User: What surface does this minibinder cover on its target, a DSBA-like thioredoxin domain-containing protein from Chloroflexota?

Model: It spans a basic patch rich in arginine and lysine, and a hydrophobic patch of aromatic residues and prolines that includes the C-terminal tail. The structures and binding effects here, however believable, are computed rather than measured.

User: The target is: MGTQNMKQVKIDIFADYACPFVFNAYMWLSKIKNHYGDNLNIKWKSFLLDTKDVNFDWKNPETLSSNRSLMSLIAAKAAKRQGEDLFQRYHDKLLISRNSQIKRIRLNDKPTLIRLANECDLDLNQFEVDLNSEQIIDEVSSDHNEAVNKFGIFGTPTFVFENGNSIYLKTFIPTEQNATKSFEHFLSISKDCSFIGEMKRPQPPWPSGYDV

The 69-residue starting binder is: MSVKEKLREYFKDYKVEELQNILELAGIDTDPYEDEIEGMDIDALLAKFSDEELERKMKRFMGERWLDQ

This is the structural model for those sequences.
């Protein structure tokens, strides 16, 4: 009895698709997915990095067209309206397409966001309706306001654990061989060692650490 | 050495997309140049940004003493 010691890992991750460290964290999580199976439960929540104005107007048409990533956060919420499986497919497609070393997408280009929805087999009529929905914009701003007001979040990715502790993470992508054990160490420190307020390498590994 | 000279030397054998990735990691927005990046070399991409922005963001990202090394 007790041969399985795999515990449920529930994490909310506040993310902006414009953030390359969000992509790096996503890649780390992708490498450990098989090890945790259904015991790893990630809930991706919206955070908009480019909200420098104190009175940011989420529904201003010029903001919607010119902000580098707001439309992509709206698109991800629109995909979520079609269920968690289709959301995950769209979320994966956005991150992979944004971080392609050949040609990355623009996160504010509606034709591109719709094309990705088609490639993920979303209902395009419903997706386009939701992409223009003020209620979907409110869902994005609600996640962002939760991040700021409840957790003091200032950047992405920020991991929020079920005990309410949070950590802002800048990571590179570990090797397959290091991914699981290093993630277990990250969890132990970040979730349970709240006395550690900040850790930073004075010189991060560059750039050969990108694909080691 | 200037930040551009250091970046040019560091990335001289790399693809321009690798420099782009590092600039984005440092918080520099390269989206305005995405359509033309494939035709650029390292010097052409570096020329798109001021020395002030590059120095400030690259020092914060690489380490405060990076240019001194």
């Amino acid at each position: 009895m007790g041969t399985q010691n795999m515990k449920q890992v529930k994490i909310d991750i506040f993310a902006d698709y414009a953030c390359p460290f969000v992509f790096n964290a996503y890649m780390w999580l992708s490498k450990i997915k098989n090890h945790y199976g259904d015991n790893l439960n990630i809930k991706w929540k919206s955070f908009l990095l480019d909200t420098k104005d104190v009175n940011f107007d989420w529904k201003n048409p010029e903001t919607l067209s010119s902000n580098r990533s707001l439309m992509s956060l709206i698109a991800a919420k629109a995909a979520k309206r079609q269920g968690e499986d289709l959301f995950q497919r769209y979320h994966d497609k956005l991150l992979i397409s944004r971080n392609s070393q050949i040609k990355r997408i623009r996160l504010n280009d509606k034709p591109t966001l719709i094309r990705l929805a088609n490639e993920c087999d979303l209902d395009l009529n419903q997706f386009e309706v939701d992409l223009n929905s003020e209620q979907i914009i409110d869902e994005v701003s609600s996640d962002h306001n939760e991040a700021v007001n409840k957790f003091g979040i200032f950047g992405t990715p920020t991991f929020v654990f079920e005990n309410g502790n949070s950590i802002y993470l800048k990571t590179f992508i570990p090797t397959e061989q290091n991914a699981t054990k290093s993630f277990e160490h990250f969890l132990s420190i970040s979730k349970d060692c709240s006395f550690i307020g900040e850790m930073k390498r004075p010189q991060p590994p560059w750039p050969s650490g990108y694909d080691v | 050495m200037s930040v551009k000279e250091k970046l040019r030397e560091y990335f001289k054998d790399y693809k321009v997309e690798e420099l782009q990735n590092i600039l984005e990691l440092a918080g520099i927005d390269t989206d305005p140049y995405e359509d033309e990046i494939e035709g650029m070399d390292i010097d052409a991409l570096l020329a798109k940004f001021s020395d002030e922005e590059l120095e400030r963001k690259m020092k914060r990202f690489m380490g405060e003493r990076w240019l001194d090394q």

Binder E34, in helix 3, forms a salt bridge with target R104 and hydrogen-bonds to its backbone. Does E34->Y cost any binding?

Model: No, predicted binding holds, and the start remains the running best. Tyrosine keeps the backbone bond and lies against target K103, I105 and R106, perhaps offsetting the lost salt bridge.

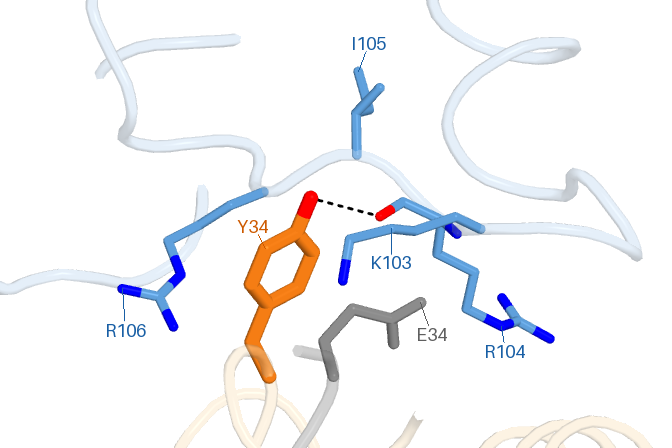
E34->Y beside target K103 to R106, with the old side chain gray, the new one orange and target residues blue. Each close-up shows one of several predicted models, with close polar atoms joined by dashes; only those that persist from model to model count as bonds in the text.

User: Binder Y14, in a loop, has no steady target contact. How does Y14->H rank against the running best?

Model: About level in predicted binding, so it isn't kept. Histidine finds no lasting contact either.

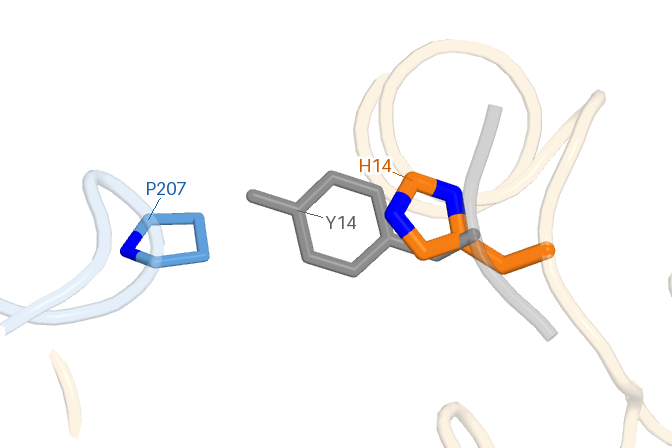
Y14->H with target P207.

User: Binder R60, in helix 5, hydrogen-bonds to target K200 through the backbone and sits near the like-charged K170. Does R60->E compromise recognition?

Model: No, modelled recognition is about the same, and the running best stands. Glutamate only grazes K200, so relief from repulsion may balance the lost bond.

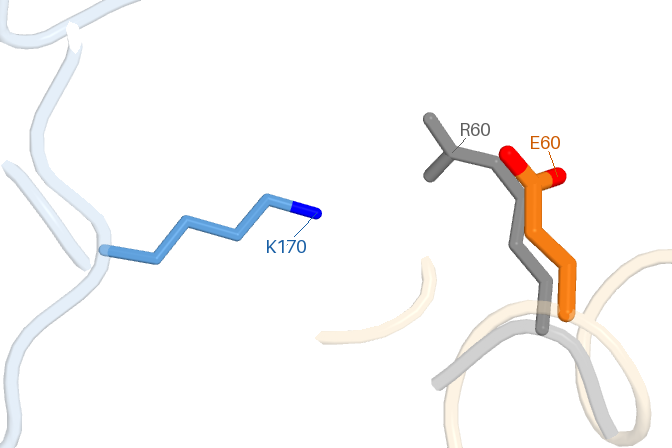
R60->E with target K170.

User: Binder Q20, in helix 2, rests against target R104. Can you tell me whether Q20->L improves affinity?

Model: No, predicted affinity drops sharply, and no reliable pose emerges. Leucine may be a poor neighbour for that charged arginine.

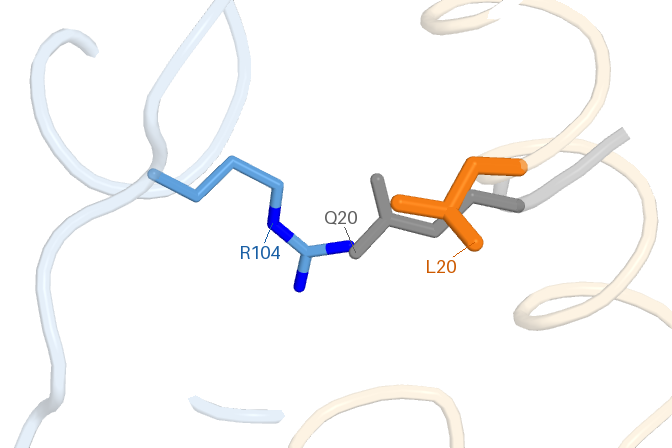
Q20->L with target R104.

User: Binder N21, next along, just brushes target Y210. Is the N21->D design a poorer binder than the running best?

Model: Yes, it is predicted to be poorer. Aspartate gains a salt bridge to target R104 and leans on Y210, so the contacts don't explain the loss.

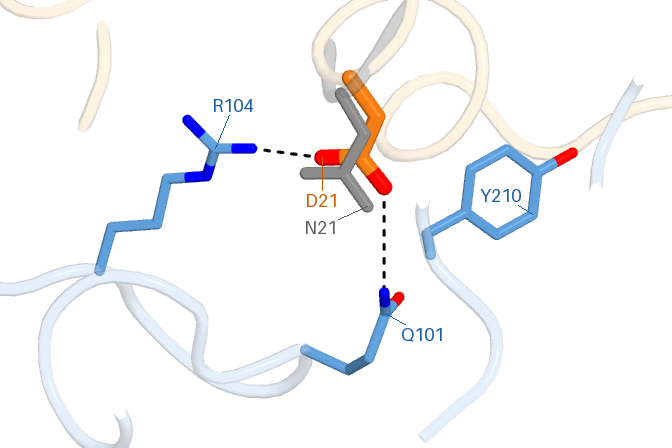
N21->D with target Q101, R104 and Y210.

User: Binder Y10, in helix 1, touches target W206. Binder loop residue D31 pairs with target R68, R98 and R104 and has a backbone bond to R106. Do Y10->R and D31->N together weaken binding?

Model: Yes, greatly in the prediction, which settles on no dependable pose. Losing either the aromatic contact or the charge among those arginines could be responsible.

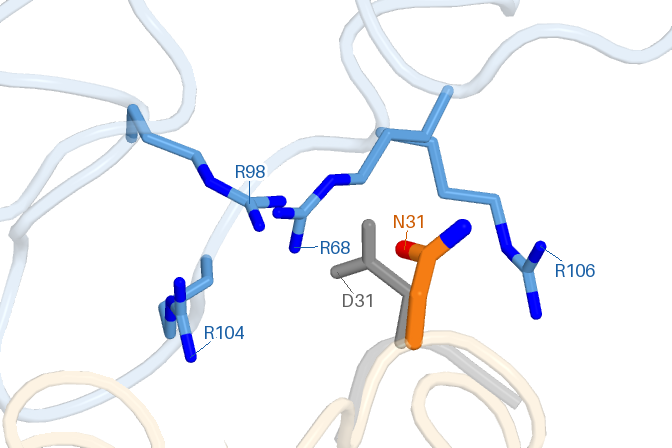
D31->N with target R68, R98, R104 and R106.

User: Binder D29, in the same loop, lies against target R68 in a salt bridge. Does D29->Q cost any binding?

Model: Yes, much of the predicted binding is lost, with no trustworthy placement. Glutamine is both neutral and longer, and this design cannot separate those effects.

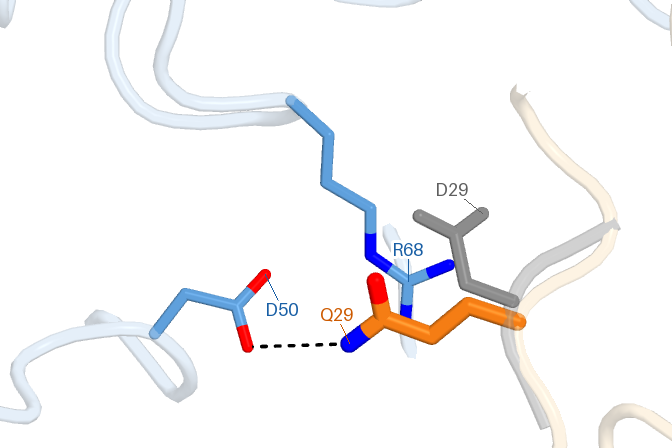
D29->Q with target D50 and R68.

User: How does D29->N, at that same contact with target R68, rank?

Model: Above the running best in predicted binding, and it takes over. Asparagine stays against R68 and hydrogen-bonds to it, while binder I22 and F61 reach target P207 and binder L25 reaches F172. The charge appears dispensable, so glutamine's extra length is the likelier problem.

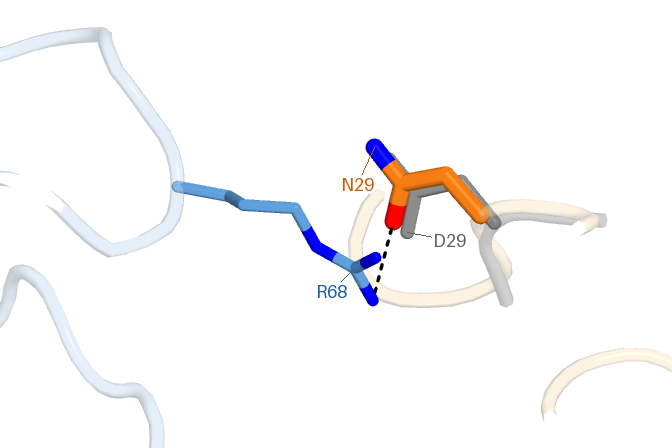
D29->N with target R68.

User: Binder L25, in helix 2, nestles among target P20, F21 and F172. Does L25->A compromise recognition?

Model: Yes, modelled recognition suffers badly. Of those three, alanine touches only F21, probably leaving the hydrophobic patch underfilled.

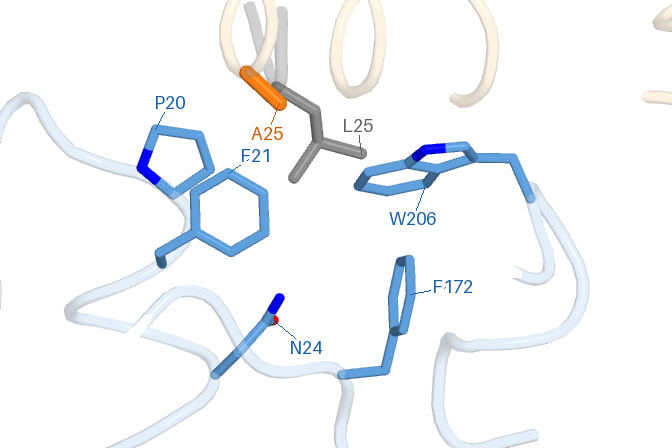
L25->A with target P20, F21, N24, F172 and W206.

User: Binder M62, in helix 5, contacts target W206 and P207. Does M62->K improve affinity?

Model: Yes, predicted affinity improves, making this the running best. Lysine still lies along W206 and adds a hydrogen bond to the target's P204 backbone, so it seems to combine a greasy stem with a useful polar tip. Binder Y10 and F11 also settle against W206.

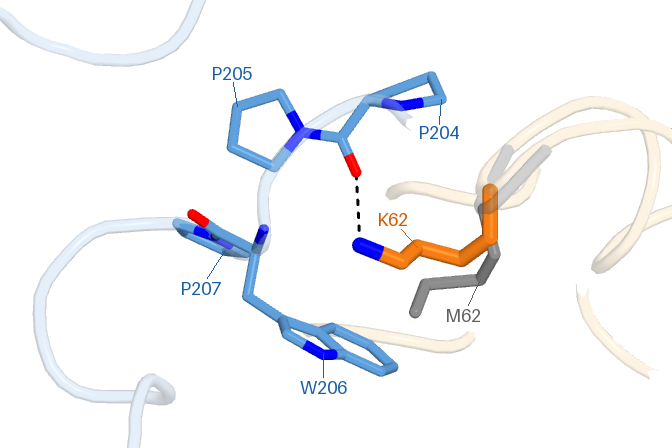
M62->K with target P204 to P207.

User: In helix 2, binder E18 touches target Y210, and binder L25 still meets P20, F21 and F172. Is the design with E18->F and L25->G a poorer binder?

Model: Yes, far poorer by prediction, without a convincing pose. Glycine removes the side chain and can loosen a helix, which fits the alanine result, though the phenylalanine may contribute.

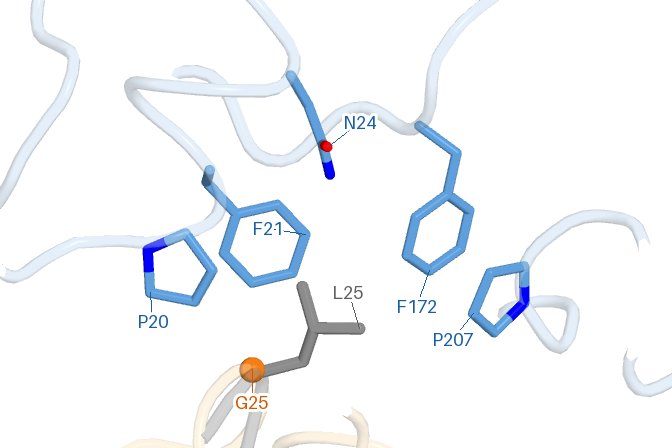
L25->G overlaid on the earlier design's pose, with target P20, F21, N24, F172 and P207.

User: Binder T30, in the loop after helix 2, hydrogen-bonds to target R104. Does T30->V weaken binding?

Model: Yes, predicted binding falls steeply and the pose becomes uncertain. Valine has a similar shape but no hydroxyl, suggesting that this polar group matters.

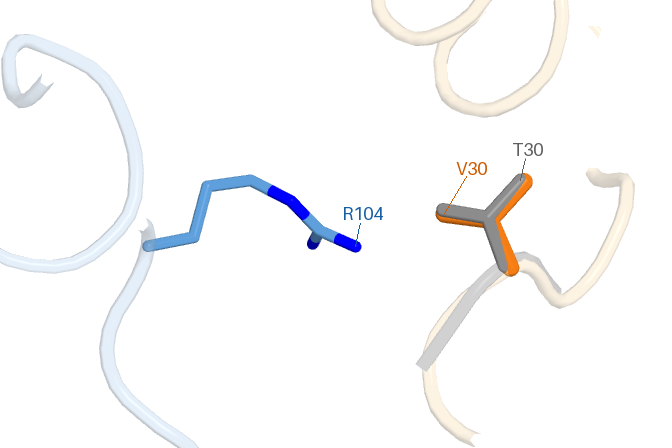
T30->V overlaid on the earlier design's pose, with target R104.

User: Binder K62 lies along target W206 and bonds to the P204 backbone. Does K62->Y cost any binding?

Model: Yes, some computed binding is lost. Tyrosine keeps W206 but bonds to the target's P207 backbone instead, and binder Y10 and F11 lose W206. The bulky ring may disturb their fit.

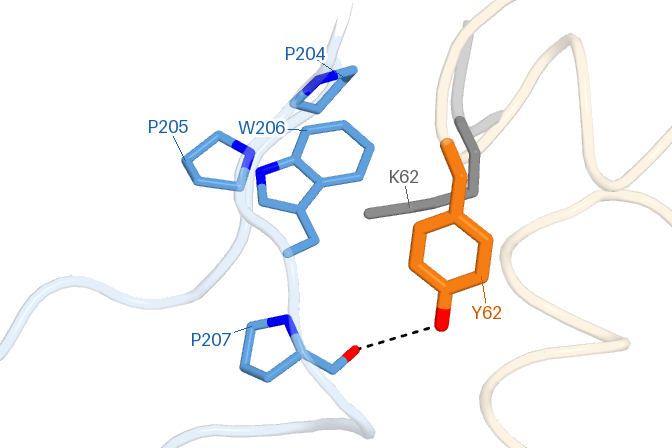
K62->Y with target P204 to P207.

User: Binder E34 touches target R104 and bonds to its backbone, while binder R60 has its backbone bond to target K200. How does E34->Q with R60->E rank?

Model: Higher in predicted binding, so both edits enter the running best. Glutamine stays against R104 and glutamate skims K200, but both hydrogen bonds disappear, leaving the gain unexplained by contacts. R60->E alone is neutral in the starting design and E34->Q has no separate test, so neither gets sole credit.

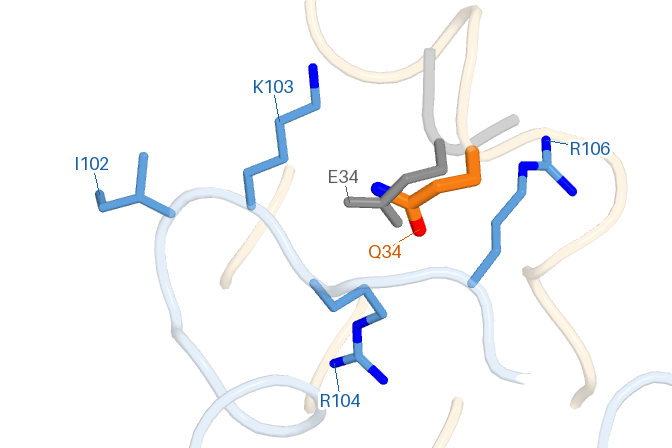
E34->Q with target I102, K103, R104 and R106.

User: Binder L25 contacts target P20, F21 and F172, and binder K62 contacts P204 and W206. Do L25->F and K62->M compromise recognition?

Model: Yes, modelled recognition declines. Phenylalanine trades target F172 for N24, methionine loses the P204 bond, and binder Y10 lets go of W206. Undoing the helpful lysine could explain this, so the ring's role is unclear.

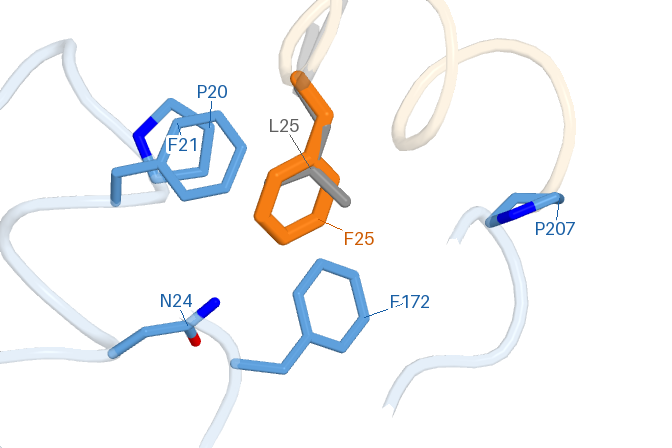
L25->F with target P20, F21, N24, F172 and P207.

User: Binder I22, in helix 2, sits against target W206, P207 and Y210. Does I22->S improve affinity when paired with L25->F at the P20, F21 and F172 patch?

Model: No, predicted affinity drops. Phenylalanine keeps those target contacts and adds N24 and Y210, but serine is left with a hydrogen bond to Y210. Lost hydrophobic contact may be the cause, though the edits are confounded.

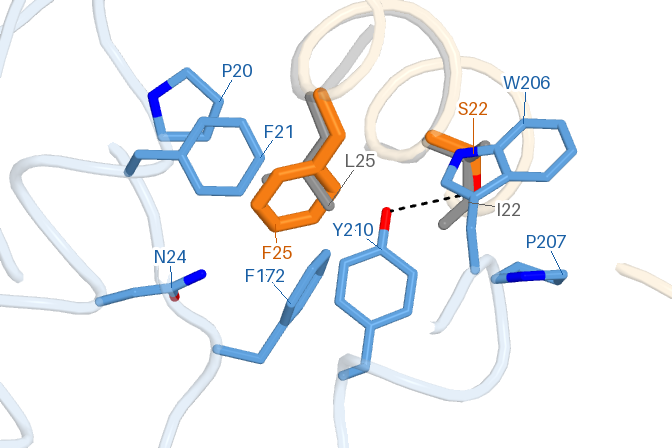
I22->S and L25->F with target P20, F21, N24, F172, W206, P207 and Y210.

User: Is I22->S alone, replacing that isoleucine against target W206, P207 and Y210, a poorer binder?

Model: Yes, it is predicted to bind less well. Serine touches W206 and forms a backbone bond with it but loses P207 and Y210, and binder Y10 loses its hydrogen bonds to the tail. Isoleucine's bulk probably supports this cluster.

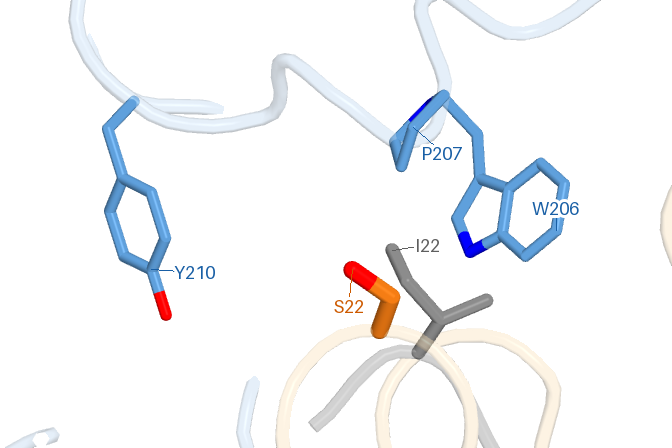
I22->S with target W206, P207 and Y210.

User: Which design is best overall?

Model: The one carrying D29->N, E34->Q, R60->E and M62->K. It is predicted to bind far better than the start, with a confidently modelled interface.

Its sequence is: MSVKEKLREYFKDYKVEELQNILELAGINTDPYQDEIEGMDIDALLAKFSDEELERKMKEFKGERWLDQ

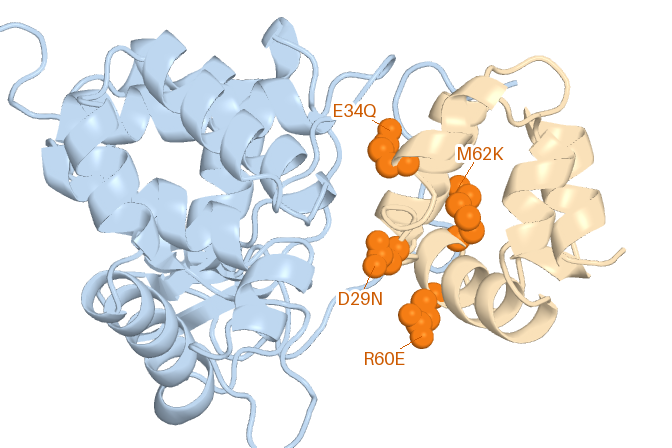
The final complex, with the target pale blue, the binder pale orange and side chains that differ from the start as orange spheres.

User: What does this target want from a binder?

Model: On the hydrophobic patch, the predictions favor leucine at binder position 25 against target P20, F21 and F172, and isoleucine at 22 against W206, P207 and Y210. Binder Y10, F11 and F61 add aromatic contacts around W206, and lysine at 62 does better than methionine or tyrosine.

On the basic patch, they favor polar side chains of the right size: asparagine at binder position 29 for target R68, glutamine at 20 beside R104, and threonine at 30. Binder E24, D31, D35 and E38 supply salt bridges, while positions 34 and 60 tolerate change.

They argue against shrinking 22 or 25, lengthening 29, putting hydrophobic residues at 20 or 30, and assuming that another salt bridge will help, as aspartate at 21 shows.